Target: sulfurtransferase complex subunit TusB from Rheinheimera, possibly one domain of it.

Target sequence: MQNIHFPLLLVYAGSDELLALPDLSALLQFLAQPQLLVYGADTLIDSAGLQWNLDAEHRLSETGRIWSLHELTLLVQRHFFAQDQCCASKIAAADIPALISLVQQDAEANA

Starting nanobody (VHH), the first working design, numbered sequentially: QVQLVESGGGLVQSGDSLRLSCTASGRISSFYVVGWYRQAPGKRRELVADIFSNGRTNYADSVKGRFTISRDNTKDTVYLQMNSLKPEDTAVYYCNAYRLHYKKEYWGKGTQVTVSS

Predicted starting complex, target first:
């Protein structure tokens, strides 16, 4: 992998749903599910706030967009609001990796 | 928790149209894919149509050209427009949705569509 910084957030076009990918193994497991693959529409945001595109051959390329902690906090709050989680507006973290870990922890607790 | 509520079913004649609605109790944008399945008596449940978050759609061969699936995120609803209905379309139609974040599938209770000749 190029200089992508784990953990990652996967953003689906047209959805408020986010998927946390804590490491390369998690990313590869996601990519191994062809019936759920969204061709060329998926966006990844890494722990440095860098946005990446994932193409149909599973190659990553930087878009040049950089997300701030504030912007990502709003995105994560929107995710939890769409899941009917109470207190979504109070969700915050000290940094981007911790913010992404909140998404992962919720998924694990409610799987 | 998550509820999917179907509506729009009923008794119609061959050649008529119906529009089914599936409304989510939360945001429809929280699902990766939403779709319609149907089950006729004595038959297996089959996919009719689905729509992904990015707008991609799939249709069963038996309904292509007659049925159209669409999504309205402002109403948290997925629609199935069913034109040129045939007696063979008679079934209970179920809404189905999948959340990738939780790896969970959700089903509605179904709505009956009956097409008389």
């Amino acid at each position: 992998m190029q200089n992508i910084h784990f953990p990652l957030l996967l953003v689906y076009a047209g959805s408020d749903e986010l998927l946390a990918l804590p490491d390369l193994s998690a990313l590869l497991q996601f990519l191994a599910q062809p019936q759920l693959l969204v061709y060329g529409a998926d966006t990844l945001i890494d722990s440095a706030g860098l946005q990446w595109n994932l193409d149909a051959e599973h190659r990553l390329s930087e878009t040049g967009r950089i997300w701030s902690l504030h912007e990502l906090t709003l995105l994560v709050q929107r995710h939890f609001f769409a899941q009917d989680q109470c207190c979504a507006s109070k969700i915050a973290a000290a940094d981007i990796p911790a913010l992404i870990s909140l998404v992962q922890q919720d998924a694990e607790a409610n799987a | 928790q998550v509820q999917l509520v179907e509506s729009g079913g009923g008794l119609v004649q061959s050649g008529d149209s119906l529009r089914l609605s599936c409304t989510a109790s939360g945001r429809i944008s929280s699902f990766y894919v939403v779709g319609w399945y149907r089950q006729a008596p004595g038959k297996r449940r089959e996919l009719v149509a689905d729509i992904f978050s990015n707008g991609r759609t799939n249709y069963a061969d038996s309904v292509k050209g007659r049925f159209t699936i669409s999504r309205d995120n402002t109403k948290d609803t997925v629609y199935l427009q069913m034109n040129s209905l045939k007696p063979e379309d008679t079934a209970v139609y179920y809404c189905n949705a999948y959340r990738l974040h939780y790896k969970k599938e959700y089903w509605g209770k179904g709505t009956q569509v009956t097409v008389s000749s």

Every structure and outcome described here is a model's prediction; none is an experimental result.

### F52R + L100V

This mutant changes two binder positions, F52 in CDR2 and L100 in CDR3. The model does not place the starting nanobody reliably on the target, so neither residue has contacts that can be described. Versus the working design, F52R + L100V is predicted to bind equally well, and neither mutation is carried forward. R52 and V100 have no dependable placement either. The pair swaps an aromatic ring for a positive charge and trims a greasy side chain, but without a trustworthy interface the result has no clear structural explanation.

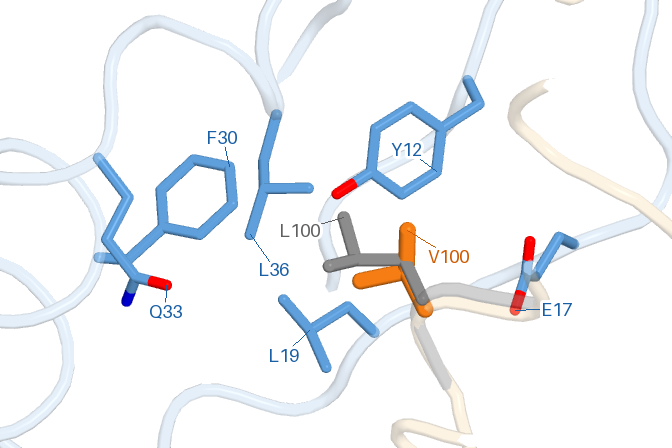
Close-up of L100V, with the old side chain in gray, the new one in orange and target residues including Y12, L19 and L36 in blue. Dashes in these pictures mark polar contacts in a single prediction; the text goes by what most predictions agree on, which may be fewer bonds.

### Y98V

Y98 lies in CDR3 of the binder, and its contacts in the working design are also unresolved. The mutation replaces a large aromatic side chain with a small aliphatic one. The predicted binding outcome for Y98V, with the working design as the point of comparison, is a loss, so Y98 stays. V98 has no reliable placement on the target. Valine has neither the ring nor the reach of tyrosine, which may be what costs the mutant, though no modelled contact confirms it.

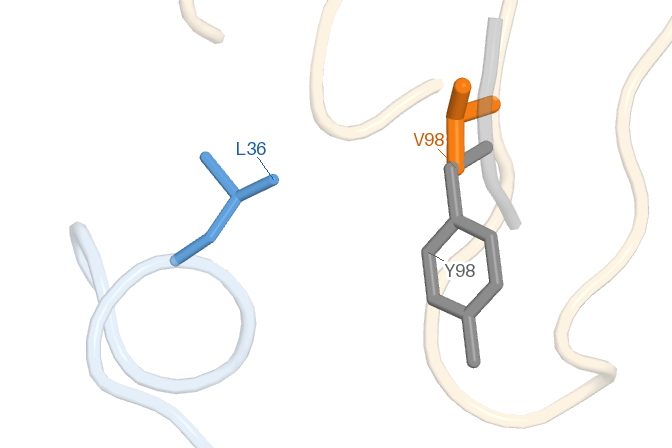
Close-up of Y98V, with the target's L36 drawn.

### Y32R + H101S

Here a CDR1 tyrosine becomes arginine and a CDR3 histidine becomes serine. Neither old residue has a dependable contact with the target. For the Y32R + H101S mutant, predicted affinity for the target relative to the working design rises, and both mutations are carried forward. The binder now has a describable pose. R32 forms a salt bridge with the target's D42, lies against Y12 and V38, and hydrogen-bonds through its backbone to E17. S101 meets the same E17 through both backbone and side chain. Placing a positive charge and a small polar group near acidic target residues probably helps, but the two contributions cannot be separated.

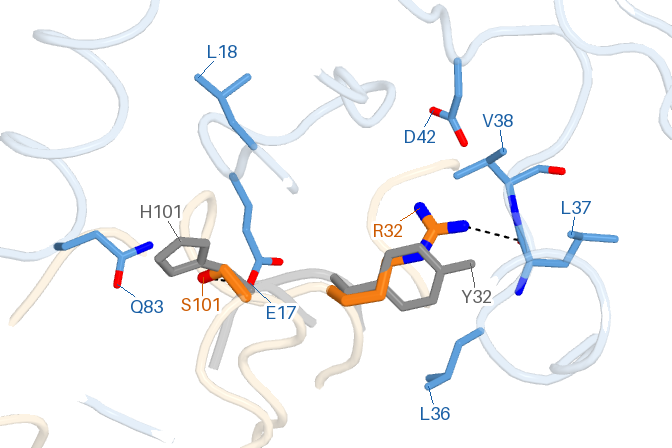
Close-up of Y32R + H101S, with target residues including E17, V38 and D42 drawn.

### S29T

S29 sits in CDR1 of the binder. Its backbone hydrogen-bonds to the target's S15 and pairs with the backbone of D16, while its side chain also hydrogen-bonds to D16. The mutation keeps the hydroxyl and adds a methyl group. The thing to know about S29T is that it is predicted to strengthen the interaction with the target, and T29 joins the working design. All the earlier hydrogen bonds remain, and T29 now also rests against D16. Elsewhere, the binder's S101 gains a hydrogen bond to the target's Q83. The likely reason is the slightly larger side chain, which adds contact without giving up polarity.

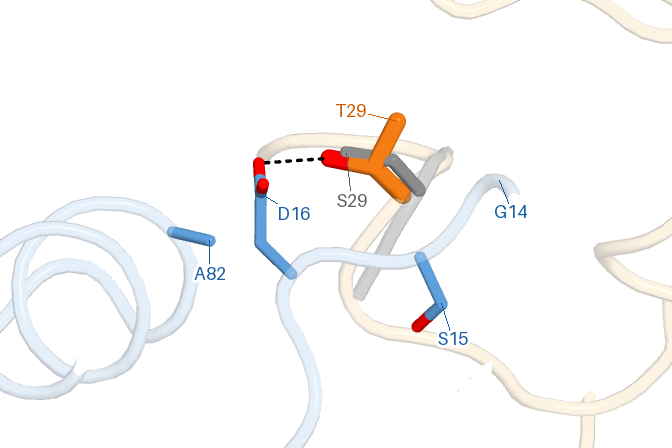
Close-up of S29T, with the target's S15, D16 and A82 among the residues drawn.

### R32W + L100F

This mutant puts aromatic side chains at two binder positions. R32 (CDR1) has its salt bridge to the target's D42, a side-chain hydrogen bond to the backbone of L36, and contact with Y12 and V38. L100 (CDR3) lies against Y12 and L19 and hydrogen-bonds through its backbone to E17. Versus the working design, R32W + L100F is predicted to bind worse, and neither mutation is kept. W32 touches Y12 and L37 but has no charge to pair with D42, a plausible source of the loss. F100 keeps the backbone bond and reaches L19, F30 and L36. The binder's N54 also loses its backbone pairing with A13, so the blame cannot be assigned to one mutation.

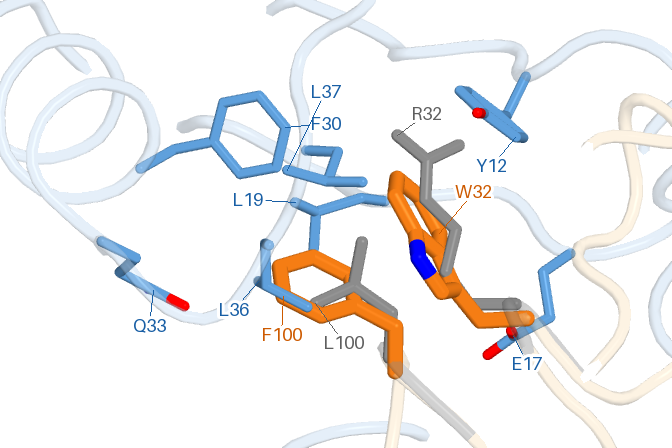
Close-up of R32W + L100F, with target residues including Y12, L19, F30 and L36 drawn.

### T29N + L100V

T29 in CDR1 holds the target's S15 and D16 through hydrogen bonds and touches D16 with its side chain. L100 in CDR3 contacts Y12 and L19, with a backbone hydrogen bond to E17. The predicted binding outcome for T29N + L100V, with the working design as the point of comparison, is a loss, and both original residues stay. N29 keeps the hydrogen bonds but not the extra contact with D16. V100 keeps the backbone bond and trades L19 for L36. The binder's R32 also leaves V38. Both new side chains fill their places differently, which may matter, but the mutant does not show which one is at fault.

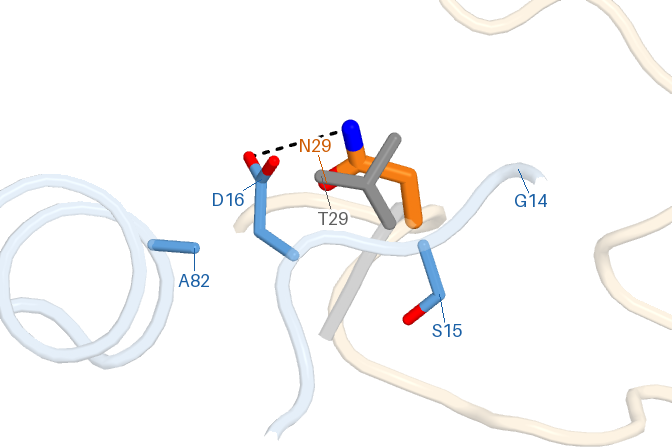
Close-up of T29N, with the target's S15, D16 and A82 among the residues drawn.

### F31S

F31 is a CDR1 residue at the edge of the interface, only grazing the target's S15 and E17. The mutation removes its aromatic ring. For the F31S mutant, predicted affinity for the target relative to the working design falls, so F31 stays. S31 grazes the same two residues, and the differences appear at its neighbors: the binder's S30 loses A82, R32 loses V38, and Y102 loses its hydrogen bond to Q85. Perhaps the bulky ring helps hold the binding loops in shape, an indirect role that its own contacts do not show.

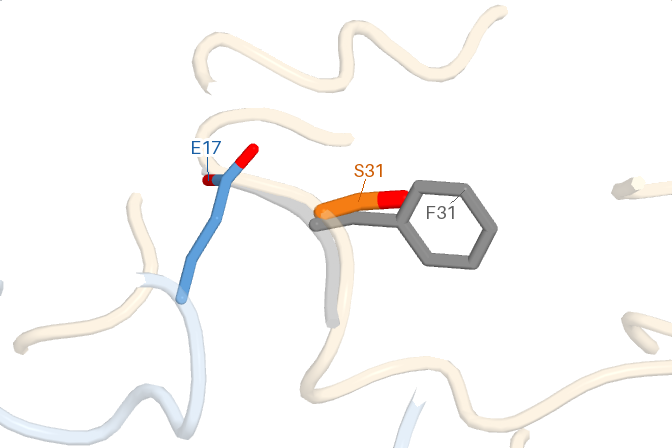
Close-up of F31S, with the target's E17 drawn.

### Y102D

Y102 in CDR3 is among the most connected binder residues. It hydrogen-bonds to the target's Q83, Q85 and D106 and lies against Q83, D106, A107 and N110. The mutation substitutes a short, negatively charged side chain. The thing to know about Y102D is that it is predicted to weaken the interaction with the target by a large margin, and Y102 stays. The model no longer places the binder with any confidence. Aspartate lacks the broad aromatic surface of tyrosine, which is the probable reason.

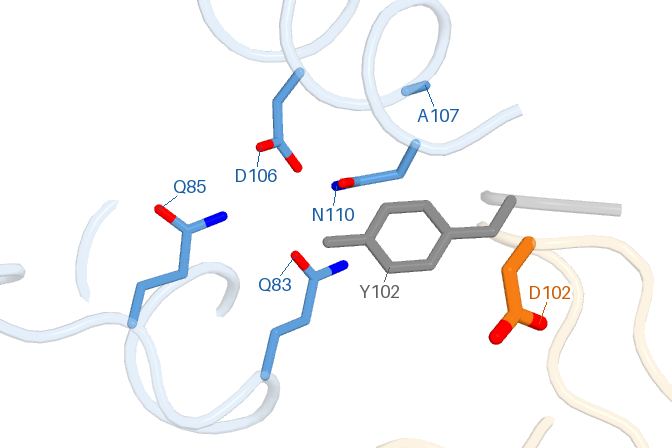
Close-up of Y102D, with the target's Q83, Q85, D106, A107 and N110 drawn.

### G26S + Y98F

G26, in CDR1, has only a marginal contact with the target's D84. Y98, in CDR3, rests against L36. One mutation adds a hydroxyl group and the other removes one. Versus the working design, G26S + Y98F is predicted to bind better, and both mutations are carried forward. S26 now hydrogen-bonds to D84, while F98 keeps the contact with L36. A small polar group facing an acidic residue and a ring against a greasy one both make chemical sense, but the gain belongs to the pair.

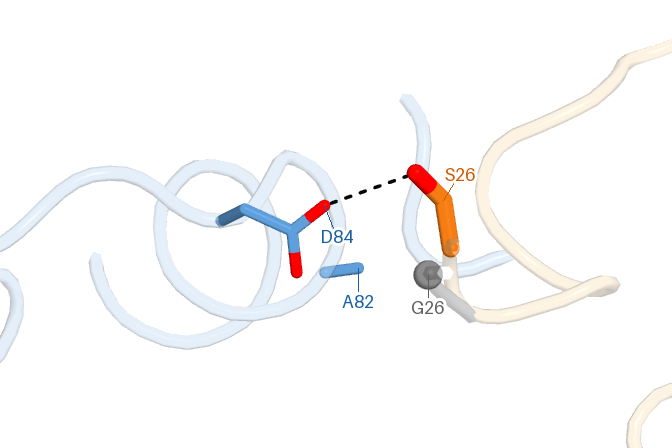
Close-up of G26S, with the target's A82 and D84 drawn.

### E105N

E105 lies toward the end of CDR3 and has no lasting contact with the target. The mutation replaces its negative charge with a neutral amide. The predicted binding outcome for E105N, with the working design as the point of comparison, is a gain, and N105 is carried forward. N105 touches nothing on the target either. Elsewhere, the binder's R27 gains a backbone pairing with A82, while Y102 loses its contact with Q83 but keeps the hydrogen bond. The contacts do not really explain the result; removing a negative charge from a binder that faces several acidic residues is one possibility.

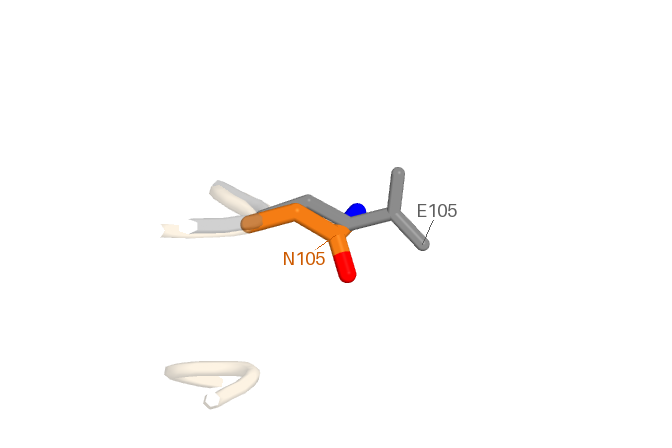
Close-up of E105N, where no target residue is close enough to be drawn.

### S26G + S30T

Both mutations are in CDR1. S26 hydrogen-bonds to the target's D84, and S30 sits against A82. For the S26G + S30T mutant, predicted affinity for the target relative to the working design falls, so both serines stay. G26 has no steady contact, while T30 still meets A82. The binder also loses the backbone pairing of R27 with A82, the contact of T29 with D16 and that of R99 with Q83. Glycine has no side chain to offer D84, a likely part of the loss, although the share due to S30T is unknown.

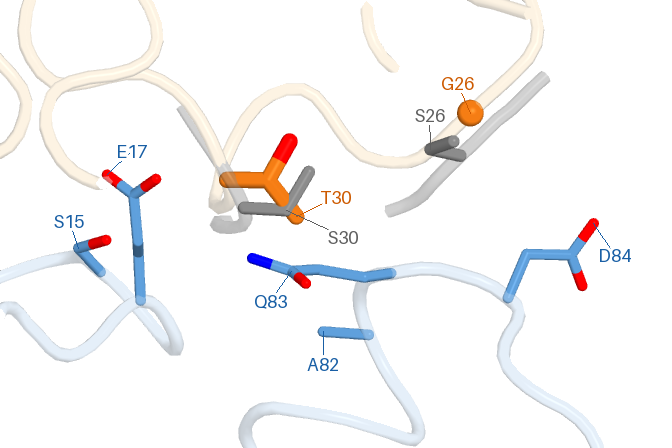
Close-up of S26G + S30T, with target residues including A82, Q83 and D84 drawn.

### S26A + R99S

S26 in CDR1 has its hydrogen bond to the target's D84, and R99 in CDR3 lies along Q83. The predicted effect of S26A + R99S is that it weakens the interaction with the target, and does so heavily; neither mutation is kept. A26 only brushes A82, since alanine has no hydroxyl for D84. S99 gives up Q83 for a hydrogen bond to E17. Several new contacts appear elsewhere, including Y102 with Q83, so the contact list does not account for so large a drop, nor does it separate the two mutations.

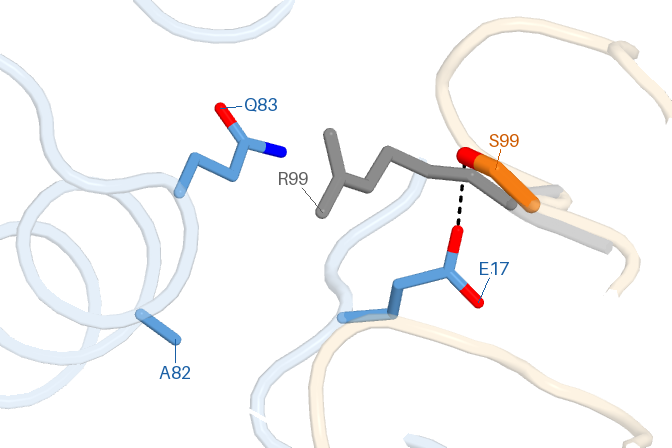
Close-up of R99S, with the target's E17, A82 and Q83 drawn.

### S101F

S101 in CDR3 hydrogen-bonds to the target's E17 through both its backbone and its side chain, and sits close against it. The mutation introduces a large aromatic ring. Versus the working design, S101F is predicted to bind far worse, and S101 stays. The binder loses its dependable placement on the target. Phenylalanine is bulky and has no polar group for E17, which probably explains the loss.

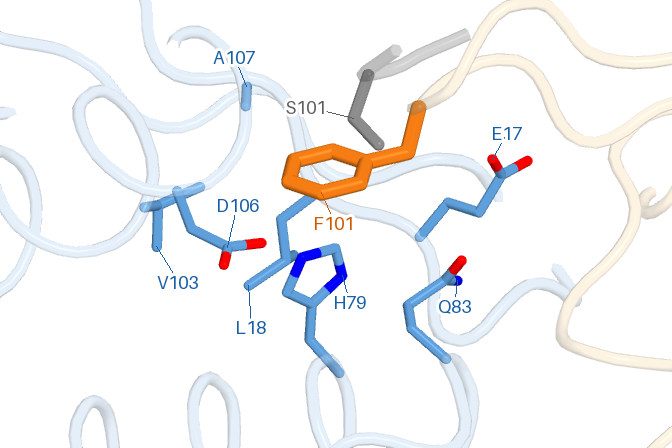
Close-up of S101F, with target residues including E17, Q83 and D106 drawn.

### Y102N

Y102 now hydrogen-bonds to the target's Q83, Q85 and D106 and touches D106, A107 and N110. The mutation keeps a polar side chain but removes the ring. The predicted binding outcome for Y102N, with the working design as the point of comparison, is a heavy loss, and Y102 stays. N102 touches only N110. New contacts elsewhere, such as the binder's K104 with A111, do not make up for it. As with aspartate, the missing aromatic surface is the likely cause.

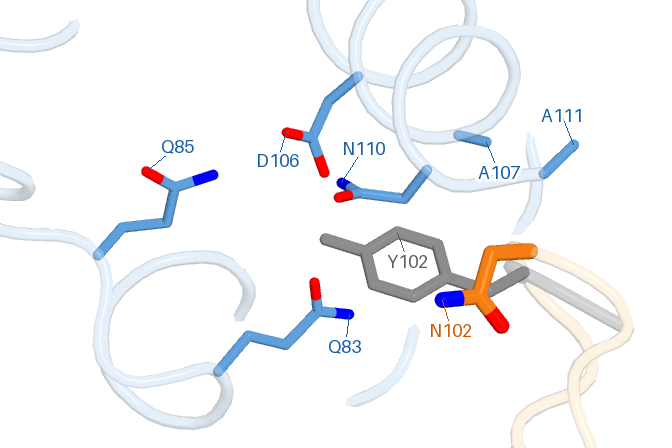
Close-up of Y102N, with target residues including Q83, Q85, D106 and N110 drawn.

### Y102R

The same CDR3 tyrosine, with the same contacts, is here replaced by a long, positively charged side chain. For the Y102R mutant, predicted affinity for the target relative to the working design falls sharply, and Y102 stays. R102 does form a salt bridge with the target's D106, hydrogen-bonds to Q83 and touches N110, but it loses Q85 and A107. The binder's R27 also loses its contacts with A82. Charge pairing apparently does not replace what the ring provides.

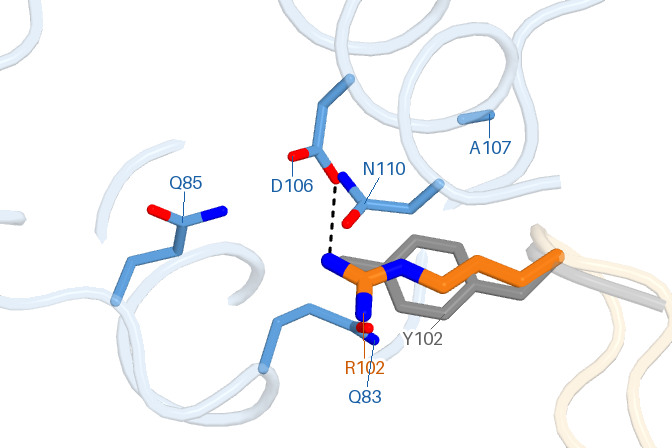
Close-up of Y102R, with the target's Q83, Q85, D106, A107 and N110 drawn.

### R56W

R56 in CDR2 makes only slight contact with the target's L37 and Y39. The mutation exchanges its positive charge for a large aromatic ring. The thing to know about R56W is that it is predicted to weaken the interaction with the target, so R56 stays. W56 grazes L37 alone, and the binder's Y102 regains contact with Q83. The lost charge may matter near an acidic target, but these contacts say little either way.

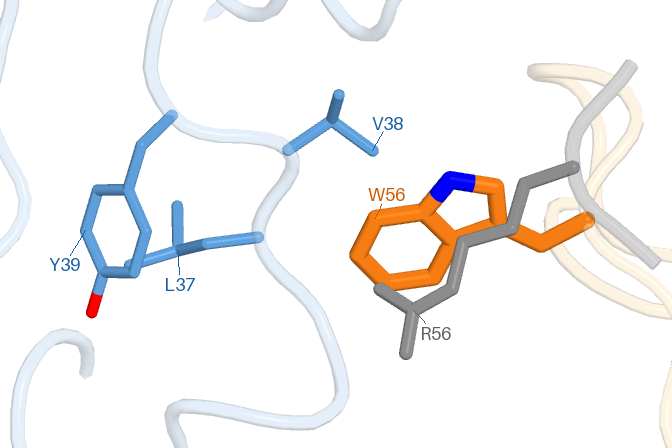
Close-up of R56W, with the target's L37, V38 and Y39 drawn.

### S26K + R32K

Both CDR1 positions become lysine. S26 hydrogen-bonds to the target's D84; R32 has its salt bridge to D42, a side-chain hydrogen bond to the backbone of L36, and contact with Y12. Versus the working design, S26K + R32K is predicted to bind far worse, and neither mutation is kept. K26 forms a salt bridge with D84, and K32 reproduces every listed contact of R32. The losses lie elsewhere: R27 with the backbone of A82, T29 with D16, and the Y102 hydrogen bond to Q85. Lysine's greater bulk at position 26 may disturb its neighbors, but the contacts do not settle it.

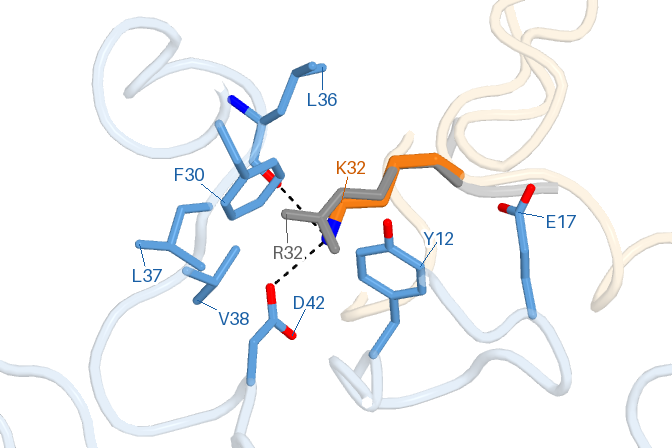
Close-up of R32K, with target residues including Y12, L36 and D42 drawn.

### L100I

L100 in CDR3 lies against the target's L19 and hydrogen-bonds through its backbone to E17. The mutation changes the shape of the side chain but hardly its greasiness. The predicted binding outcome for L100I, with the working design as the point of comparison, is a loss, and L100 stays. I100 keeps the backbone bond and touches Y12, E17 and L36 instead of L19. The binder's R27 loses its backbone pairing with A82, and T29 its contact with D16. Side-chain shape, rather than contact count, may be what matters.

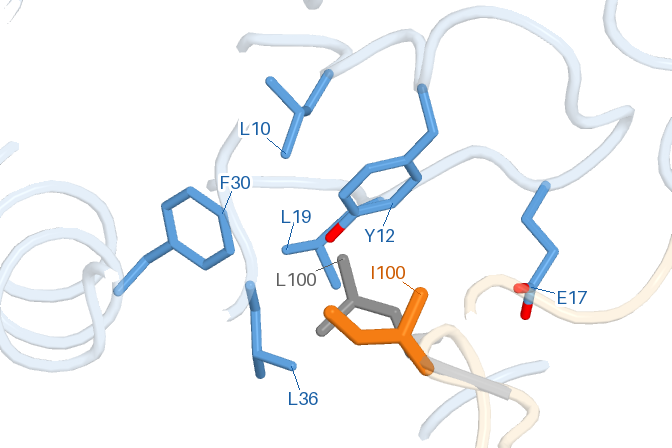
Close-up of L100I, with target residues including Y12, L19 and L36 drawn.

### Overall best design

The best design overall is the E105N mutant, which carries S29T, Y32R, G26S, Y98F, H101S and E105N. It is predicted to bind far better than the starting nanobody, with moderate confidence in its interface.

Final sequence: QVQLVESGGGLVQSGDSLRLSCTASSRITSFRVVGWYRQAPGKRRELVADIFSNGRTNYADSVKGRFTISRDNTKDTVYLQMNSLKPEDTAVYYCNAFRLSYKKNYWGKGTQVTVSS

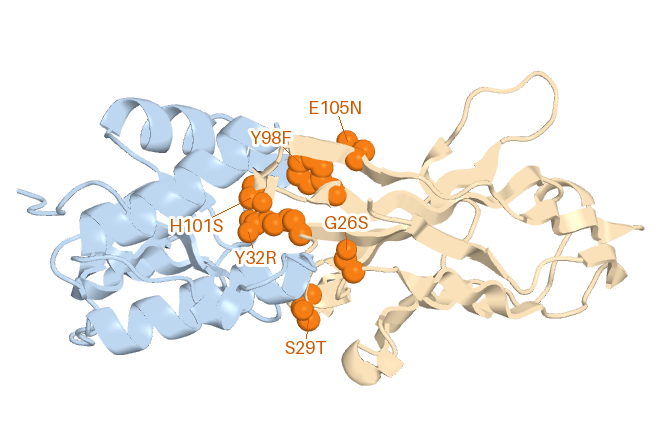
The whole final complex, with the target in pale blue, the binder in pale orange and the side chains that differ from the start as orange spheres.

### What this target wants from a binder

The predictions favor a tyrosine at CDR3 position 102, facing the target's Q83, Q85, D106, A107 and N110. Aspartate, asparagine and arginine each fail badly there, so neither polarity nor charge replaces the ring. Position 101 favors a small polar serine beside E17, and a bulky phenylalanine should be avoided. Position 100 favors leucine: isoleucine alone is worse, while valine and phenylalanine were tried only in company. Position 98 appears to want an aromatic side chain against L36.

In CDR1, threonine at 29 suits S15 and D16 better than serine. Arginine at 32 fits beside D42, though every test of it came with a second mutation. Serine at 26 suits D84, with the same caution; glycine, alanine and lysine all appear in weaker pairs. F31 is worth keeping despite its faint contacts, as is R56 in CDR2. At 105, neutral asparagine is favored over glutamate, for reasons the contacts leave open.